Nanobody design against a Haloarculaceae DUF3368 protein

The starting design was a nanobody (VHH) that sat against its target, a DUF3368 domain-containing protein from Haloarculaceae, mainly through CDR1, CDR2 and a framework loop.

Target sequence: MPEGAVVADSTVLIFLGKLRRLDWLRAAYEPVLIPTRVYEEVVVNGKELGARDAVLVENAIDDGWVEVHEIDPWKAIQKYDLEAGETEVLSLALAREHDEVLVDEESVRDVARLHDLRPRGTLYFLFRAVRDGEITFDEFLELLETLLEEGFYLDEAVYLEAIRKARQLAAEHE

Starting nanobody: EVQLVESGGGLVQAGGSLRLSCVASGIWLRFQPIAWYRQPPGNERDWVATIKYDEINYADSVKGRFTVSRDNAKNTLYLQMNSLEPEDTATYYCWDERKKIWGQGTLVTVSS

Co-folded model of the target and the binder:
Amino acid sequence: MPEGAVVADSTVLIFLGKLRRLDWLRAAYEPVLIPTRVYEEVVVNGKELGARDAVLVENAIDDGWVEVHEIDPWKAIQKYDLEAGETEVLSLALAREHDEVLVDEESVRDVARLHDLRPRGTLYFLFRAVRDGEITFDEFLELLETLLEEGFYLDEAVYLEAIRKARQLAAEHE
Amino acid sequence: EVQLVESGGGLVQAGGSLRLSCVASGIWLRFQPIAWYRQPPGNERDWVATIKYDEINYADSVKGRFTVSRDNAKNTLYLQMNSLEPEDTATYYCWDERKKIWGQGTLVTVSS
Repeated sequence: MPEGAVVADSTVLIFLGKLRRLDWLRAAYEPVLIPTRVYEEVVVNGKELGARDAVLVENAIDDGWVEVHEIDPWKAIQKYDLEAGETEVLSLALAREHDEVLVDEESVRDVARLHDLRPRGTLYFLFRAVRDGEITFDEFLELLETLLEEGFYLDEAVYLEAIRKARQLAAEHE
Repeated sequence: EVQLVESGGGLVQAGGSLRLSCVASGIWLRFQPIAWYRQPPGNERDWVATIKYDEINYADSVKGRFTVSRDNAKNTLYLQMNSLEPEDTATYYCWDERKKIWGQGTLVTVSS
């Protein structure tokens, strides 16, 4: 059962789209909300770039499980000088009184935590797939490599911790 | 095909301001370590600033005067240049460190 609505930043949509696993997002949340600037980045700009993930996200919007919402940026969030789309993501999550928000970049995750939002990133969905037995540890490693090749950023410490956590989760199915 | 296209250069008097743009095509600019460089007439290219995800670093010579920002919806990187001096005269380039690709450059001339 989906856990309810969540607001997502562009990177989670782009990278789950590149992995062709937007189904993991849909399985976890219903609906997924994106602010207007995230739509502009992922769908409008993504289509101009020829990104296949842009078409997949557009289809999710047409199917109705991803919803585009306007939001005026909150002054309480603007003070952090985040990128405009990131400011809209956090503002929308707070306006909707959500407990979670889907973001990858560390500066945005830090602000989310300061405002009592639990940040979840792209890797959360890979861990969830391992935990649930949908993918093996080896499949996790292949998907992680794909993310890095496509431009997903992980510093070395986060990369090593991700491998350790996935191995632990995979072992829980034995 | 990956391309970076700079614009916004021109002639400005000392003390003035300009904003340069770097528009990317074929890649998601936000996922690339991108730098601004400048090449003064008759000289080598000098590093100006780098943005890598949410981290921005500046050369000492421009710190406090130049600001990098990004508009992800437009796939565009900006260099806001304030308090310009004749020594800032150069062709300004954006550089994708991962793809090893330069833009064509935009000329900035600062007159006394």

Numbering is sequential along each chain and follows no antibody scheme. In CDR1, Trp28 and Phe31 lay on largely nonpolar surface around target Ile14, while Arg30 reached into an acidic cluster. In CDR2, Tyr53 rested on target Tyr153 and Asp54 hydrogen-bonded to target Ser107. Framework residues Asp71, Asn72, Ala73 and Asn75 lined the target's helical stretch from Arg37 to Asn45.

Each candidate was made from, and compared with, the best design so far, called the template. All structures and effects described here came from computation, and none was measured experimentally.

1. Changing nanobody glycine 26 to tryptophan and tyrosine 53 to proline was predicted to impair binding severely. Gly26 had only grazed target Leu49, while Tyr53 had lain against target Tyr153. The candidate could not be placed reliably, so its contacts were unknown. Losing a flexible glycine or adding a rigid proline may have distorted the binding loops.

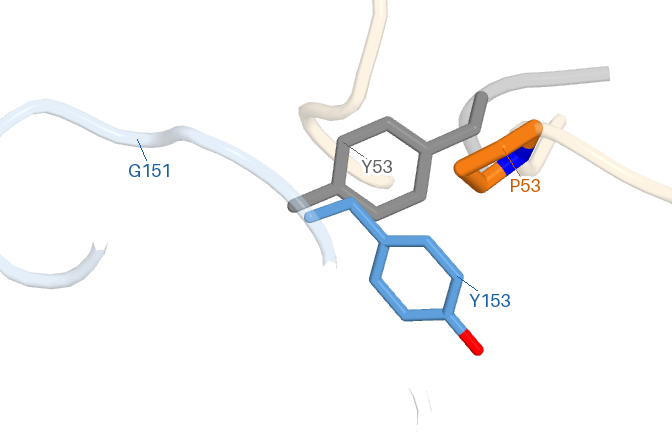
Tyrosine 53 to proline, overlaid on the template's pose near target Gly151 and Tyr153, with the old side chain gray, the new one orange and target residues blue. These views use one predicted model apiece and draw its polar contacts as dashes; the discussion ignores those that don't recur across predictions.

2. Phenylalanine 31 to glutamine with tyrosine 53 to valine left predicted binding about the same, and the template was retained. Gln31 kept target Phe15 but gave up the ring's contacts with Thr11, Ile14 and Gly151. Val53 touched target Glu105 as well as Tyr153, and nanobody Lys52 also settled against Tyr153. Gains in CDR2 may have offset losses in CDR1.

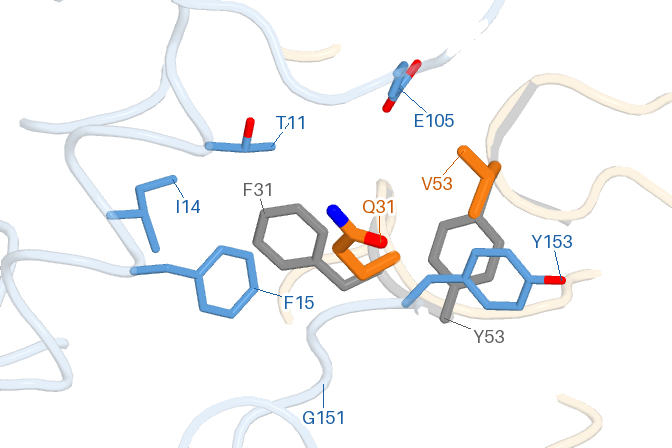
Phenylalanine 31 to glutamine and tyrosine 53 to valine, with target Thr11, Ile14, Phe15, Glu105 and Tyr153.

3. Arginine 30 to lysine and phenylalanine 31 to leucine together were predicted to impair binding. Arg30 had formed salt bridges with target Asp9, Glu41, Glu86 and Glu105. Lys30 kept only Glu41 of these, adding a bridge to Glu83 and a hydrogen bond to Ser10, while Leu31 retained just target Phe15. Lysine's compact charge probably spanned the acids less well than arginine's broad guanidinium group, though the thinner packing could also have mattered.

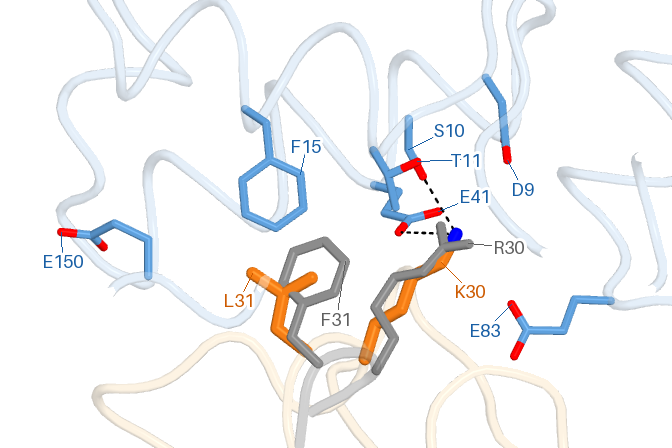
Arginine 30 to lysine and phenylalanine 31 to leucine, with target Asp9, Ser10, Phe15, Glu41 and Glu83.

4. With tryptophan 28 changed to glutamine and phenylalanine 31 to asparagine, the prediction was greatly impaired binding. Trp28 had covered target Ile14, Glu41, Gly46, Leu49 and Ala51, and Phe31 the adjoining patch. No dependable pose emerged, plausibly because small polar amides could not replace the rings on this mostly nonpolar surface.

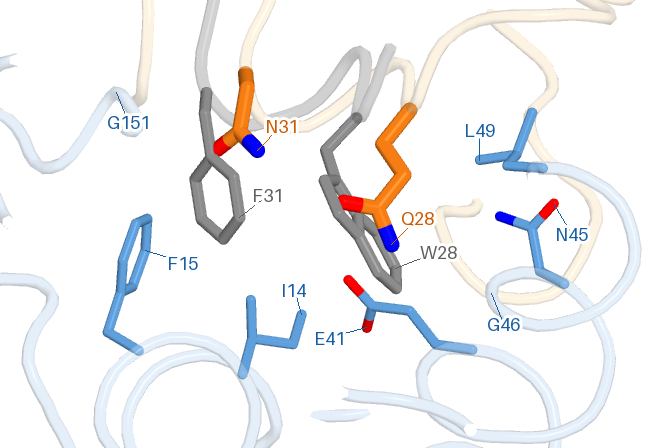
Tryptophan 28 to glutamine and phenylalanine 31 to asparagine, with target Ile14, Phe15, Gly46 and Leu49.

5. Phenylalanine 31 to isoleucine, paired with tyrosine 53 to valine, was predicted to impair binding sharply. The rings that had met target Phe15 and Tyr153 were gone, and the nanobody's position became uncertain. Candidate 2 also carried Val53, so in that setting isoleucine suited position 31 much less than glutamine. Hydrophobicity alone was evidently insufficient, and branching close to the backbone may have fitted poorly.

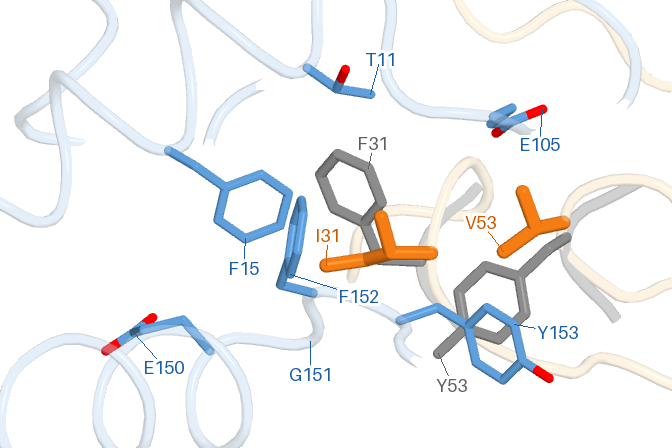
Phenylalanine 31 to isoleucine and tyrosine 53 to valine, overlaid on the template's pose near target Thr11, Phe15 and Tyr153.

6. Changing tyrosine 53 to histidine and arginine 98 to histidine was predicted to improve binding, and this candidate became the template. His53 kept a flat ring against target Tyr153. In CDR3, Arg98 had only brushed target Gly151, and His98 made no lasting contact. Nanobody Arg30 lost its bridge to target Asp9 and its packing against Glu41. These contacts did not explain the gain, and neither change could be credited alone.

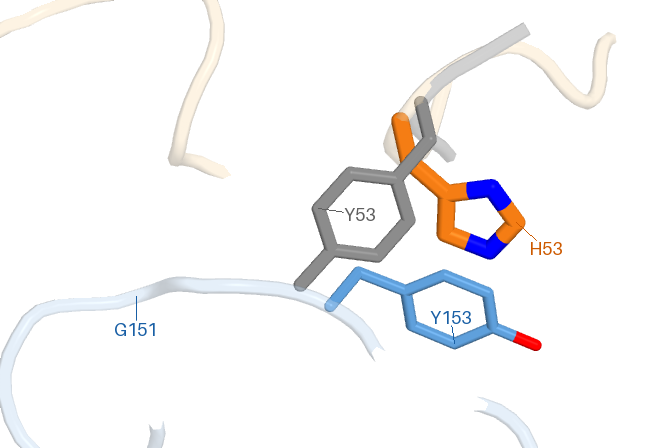
Tyrosine 53 to histidine, with target Gly151 and Tyr153.

7. Tryptophan 28 to phenylalanine with phenylalanine 31 to arginine greatly impaired predicted binding. No trustworthy arrangement of the complex was found. The smaller ring may have covered less of the target surface between Ile14 and Leu49, while arginine brought a charge to a position that had rested on target Thr11, Ile14 and Phe15.

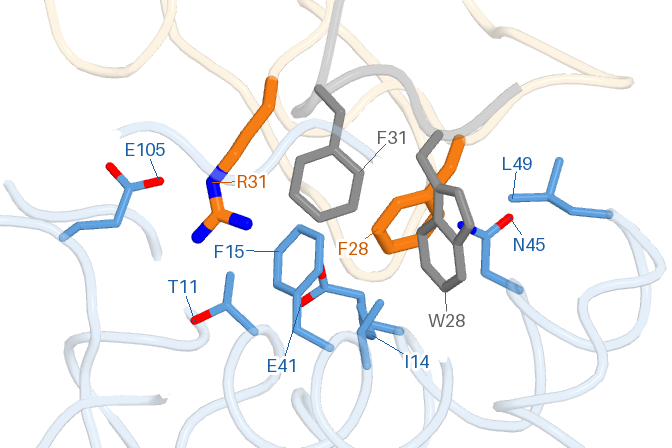
Tryptophan 28 to phenylalanine and phenylalanine 31 to arginine, overlaid on the template's pose near target Ile14, Phe15 and Leu49.

8. The candidate carrying glycine 26 to serine and arginine 30 to lysine was predicted to bind far more weakly. Ser26, like glycine, scarcely reached target Leu49. Lys30 held target Glu41 but lost Glu86 and Glu105, and the bridge from nanobody Asp71 to target Arg37 disappeared, although nanobody Arg70 gained one to Glu83. As in candidate 3, this suggested that a positive charge alone could not replace arginine.

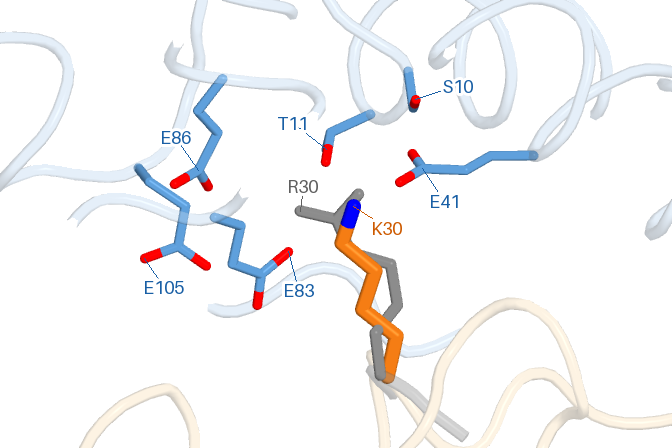
Arginine 30 to lysine, with target Glu41, Glu83, Glu86 and Glu105.

9. Isoleucine 27 to leucine and aspartate 54 to threonine were predicted to impair binding. Position 27 stayed at the fringe of target Leu49. Thr54 leaned on target Glu105, removing a close pairing of negative charges, but lacked aspartate's hydrogen bond to Ser107. That bond may have been worth more than the relief of repulsion.

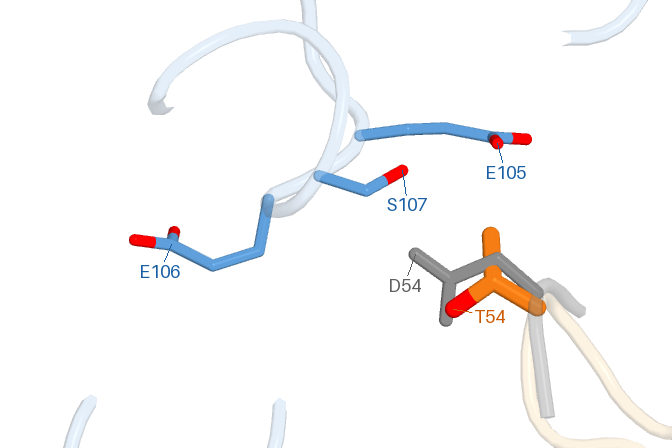
Aspartate 54 to threonine, with target Glu105, Glu106 and Ser107.

10. For isoleucine 27 to tyrosine with arginine 30 to asparagine, a large loss of binding was predicted. The pose was too uncertain to assign contacts. Ile27 had hardly engaged the target, whereas Arg30 had paired with its Glu41, Glu86 and Glu105. Short, neutral asparagine could not form such salt bridges, making it the likelier cause.

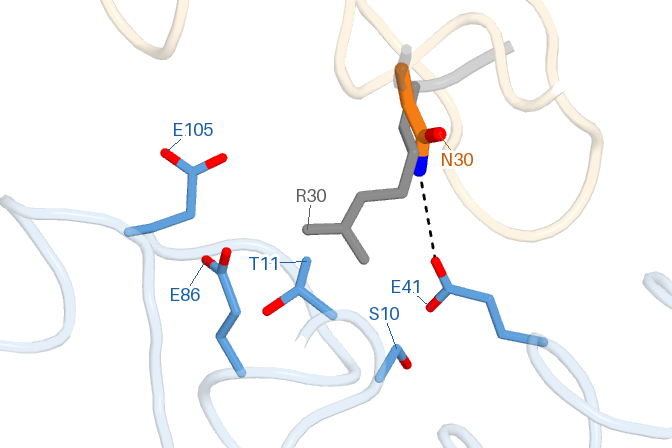
Arginine 30 to asparagine, with target Glu41, Glu86 and Glu105.

11. Changing histidine 53 to arginine and aspartate 54 to threonine was predicted to impair binding strongly. It removed both the ring against target Tyr153 and the carboxylate bonded to Ser107, and left no credible pose. Making CDR2 more positive was apparently no substitute for those contacts, despite the acidic target residues nearby.

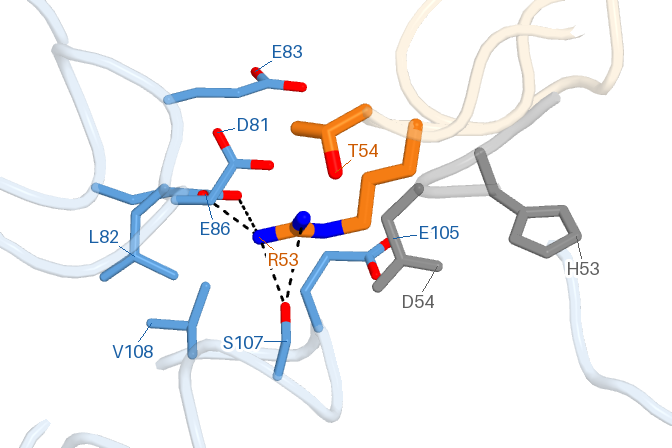
Histidine 53 to arginine and aspartate 54 to threonine, with target Asp81, Glu83, Glu86, Glu105 and Ser107.

12. Glycine 26 to serine combined with tryptophan 28 to leucine severely impaired modelled binding. The new contacts could not be established. Leucine remained hydrophobic but probably lacked the reach of the indole ring, which had stretched from target Ile14 to Leu49 and Ala51. An effect of Ser26 on loop shape could not be excluded.

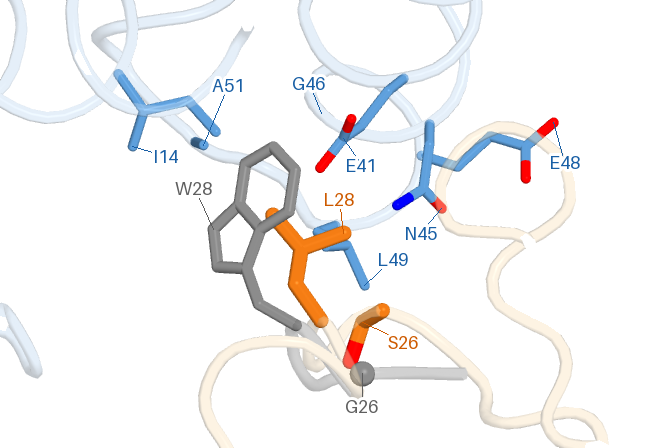
Glycine 26 to serine and tryptophan 28 to leucine, overlaid on the template's pose near target Ile14, Leu49 and Ala51.

13. When arginine 30 was changed to leucine and aspartate 54 to glutamate, predicted binding fell steeply. The nanobody had no well-defined placement. Leucine offered no charge to the target glutamates that Arg30 had bridged. Glu54 kept its charge, but its extra length may have suited the hydrogen bond to target Ser107 less well.

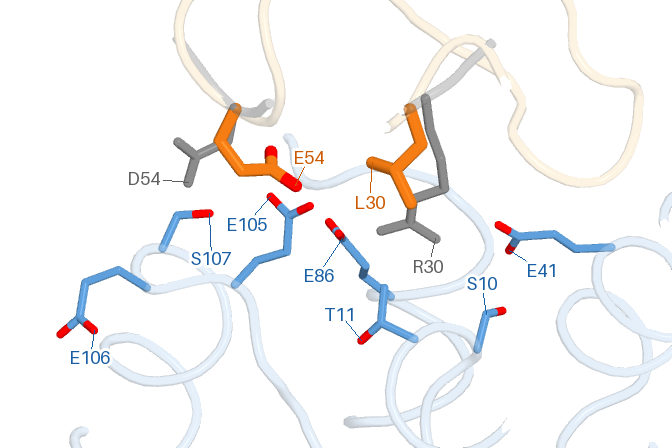
Arginine 30 to leucine and aspartate 54 to glutamate, overlaid on the template's pose near target Glu41, Glu86, Glu105 and Ser107.

14. Glycine 26 to serine with arginine 30 to phenylalanine was predicted to impair binding greatly. Gly26 had contributed little direct contact, while Arg30 had sat among the target's carboxylates. The complex could not be modelled with confidence. Phenylalanine, though flat like a guanidinium group, supplied neither charge nor hydrogen bonds and would probably have left those acids unpaired.

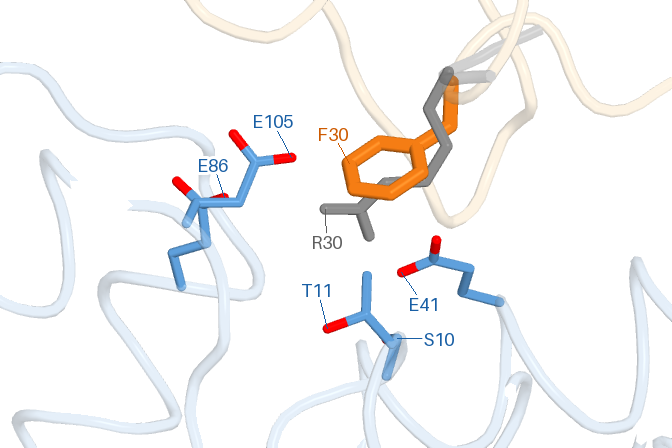
Arginine 30 to phenylalanine, overlaid on the template's pose near target Glu41, Glu86 and Glu105.

15. Tryptophan 28 to leucine and arginine 30 to lysine impaired predicted binding. The nanobody adopted a different pose, with Leu28 against target Val68, His69 and Glu70 in place of the Ile14 patch, and Lys30 without a consistent partner. Because this was another interface, the milder loss than in candidates 8 and 12 did not show that the original site tolerated either change.

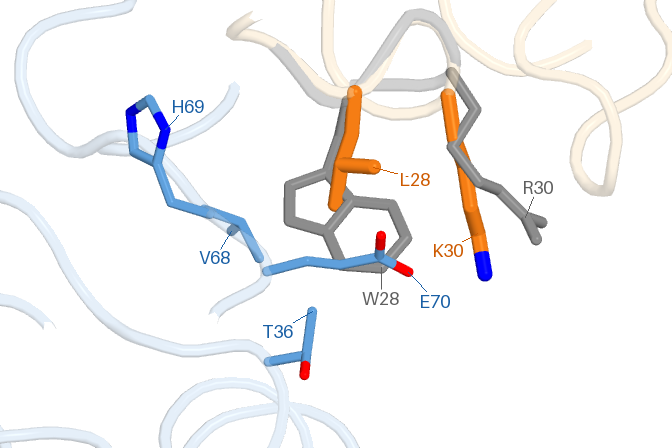
Tryptophan 28 to leucine and arginine 30 to lysine, with the template overlaid on the candidate's pose near target Val68, His69 and Glu70.

16. Changing arginine 30 to glutamate and phenylalanine 31 to leucine was predicted to impair binding severely. No reliable pose remained. In the original arrangement, Glu30 would have faced target Glu41, Glu86 and Glu105, presumably turning attraction into repulsion. Leu31 may also have covered less surface than the ring, as in candidate 3.

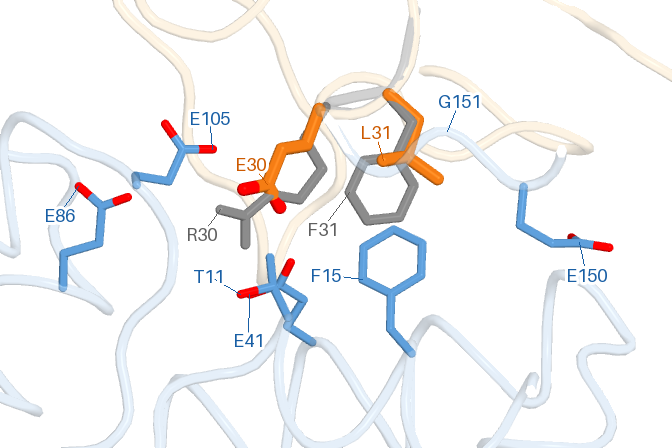
Arginine 30 to glutamate and phenylalanine 31 to leucine, overlaid on the template's pose near target Phe15, Glu41, Glu86 and Glu105.

17. Tryptophan 28 to tyrosine with phenylalanine 31 to tyrosine was predicted to improve binding, and both changes entered the template. Tyr28 gave up target Glu41 but still lay on Ile14, Gly46, Leu49 and Ala51, and added a hydrogen bond to Asp53. Tyr31 preserved the packing on target Thr11, Ile14 and Phe15 while hydrogen-bonding to Thr11. Nanobody Arg30 also regained its bridge to target Asp9. Tyrosine probably suited these sites by combining a ring with a hydroxyl for their polar edges, though the changes were not tested separately.

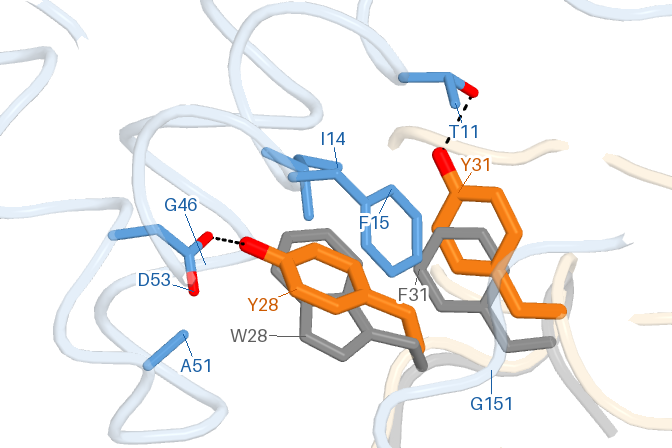
Tryptophan 28 to tyrosine and phenylalanine 31 to tyrosine, with target Thr11, Ile14, Phe15, Ala51 and Asp53.

Candidate 17 was the best design overall and was predicted to bind far better than the start. It carried His53 and His98 from candidate 6, together with Tyr28 and Tyr31, and its interface was modelled with confidence.

Final nanobody: EVQLVESGGGLVQAGGSLRLSCVASGIYLRYQPIAWYRQPPGNERDWVATIKHDEINYADSVKGRFTVSRDNAKNTLYLQMNSLEPEDTATYYCWDEHKKIWGQGTLVTVSS

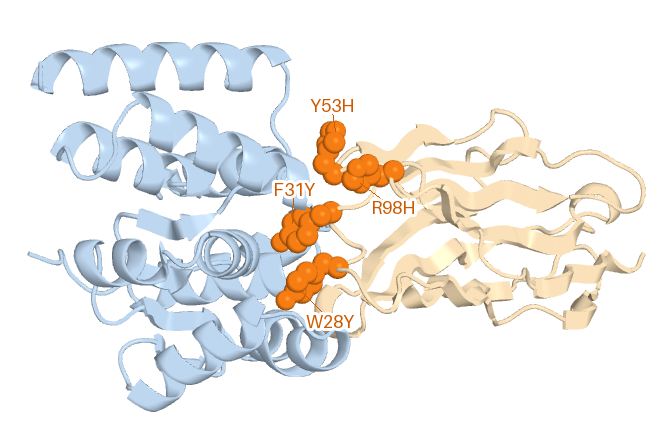
The whole final complex, with the target pale blue, the nanobody pale orange and side chains that differ from the start as orange spheres.

Against this target, the predictions favored a CDR1 with arginine at position 30 flanked by aromatic residues at 28 and 31. Arg30 engaged target Asp9, Glu41, Glu86 and Glu105, and every candidate that replaced it fared worse, even with lysine. Tyrosines at 28 and 31 did best, covering the surface around target Ile14 while hydrogen-bonding to Asp53 and Thr11.

In CDR2, the favored design had histidine at 53 against target Tyr153, although valine was tolerated alongside Gln31, and aspartate at 54 bonded to target Ser107. The framework supplied salt bridges from Arg70 to target Glu105 and from Asp71 to target Arg37, plus hydrogen bonding from Asn72 to target Glu83, but these positions were never varied.

The predictions disfavored neutral or acidic residues at 30, leucine, glutamine or phenylalanine at 28, aliphatic residues, asparagine or arginine at 31, proline or arginine at 53, and replacement of Asp54. Changes at the peripheral positions 26 and 27 appeared only in poorer candidates. Since all changes came in pairs, these preferences for individual positions remained inferences.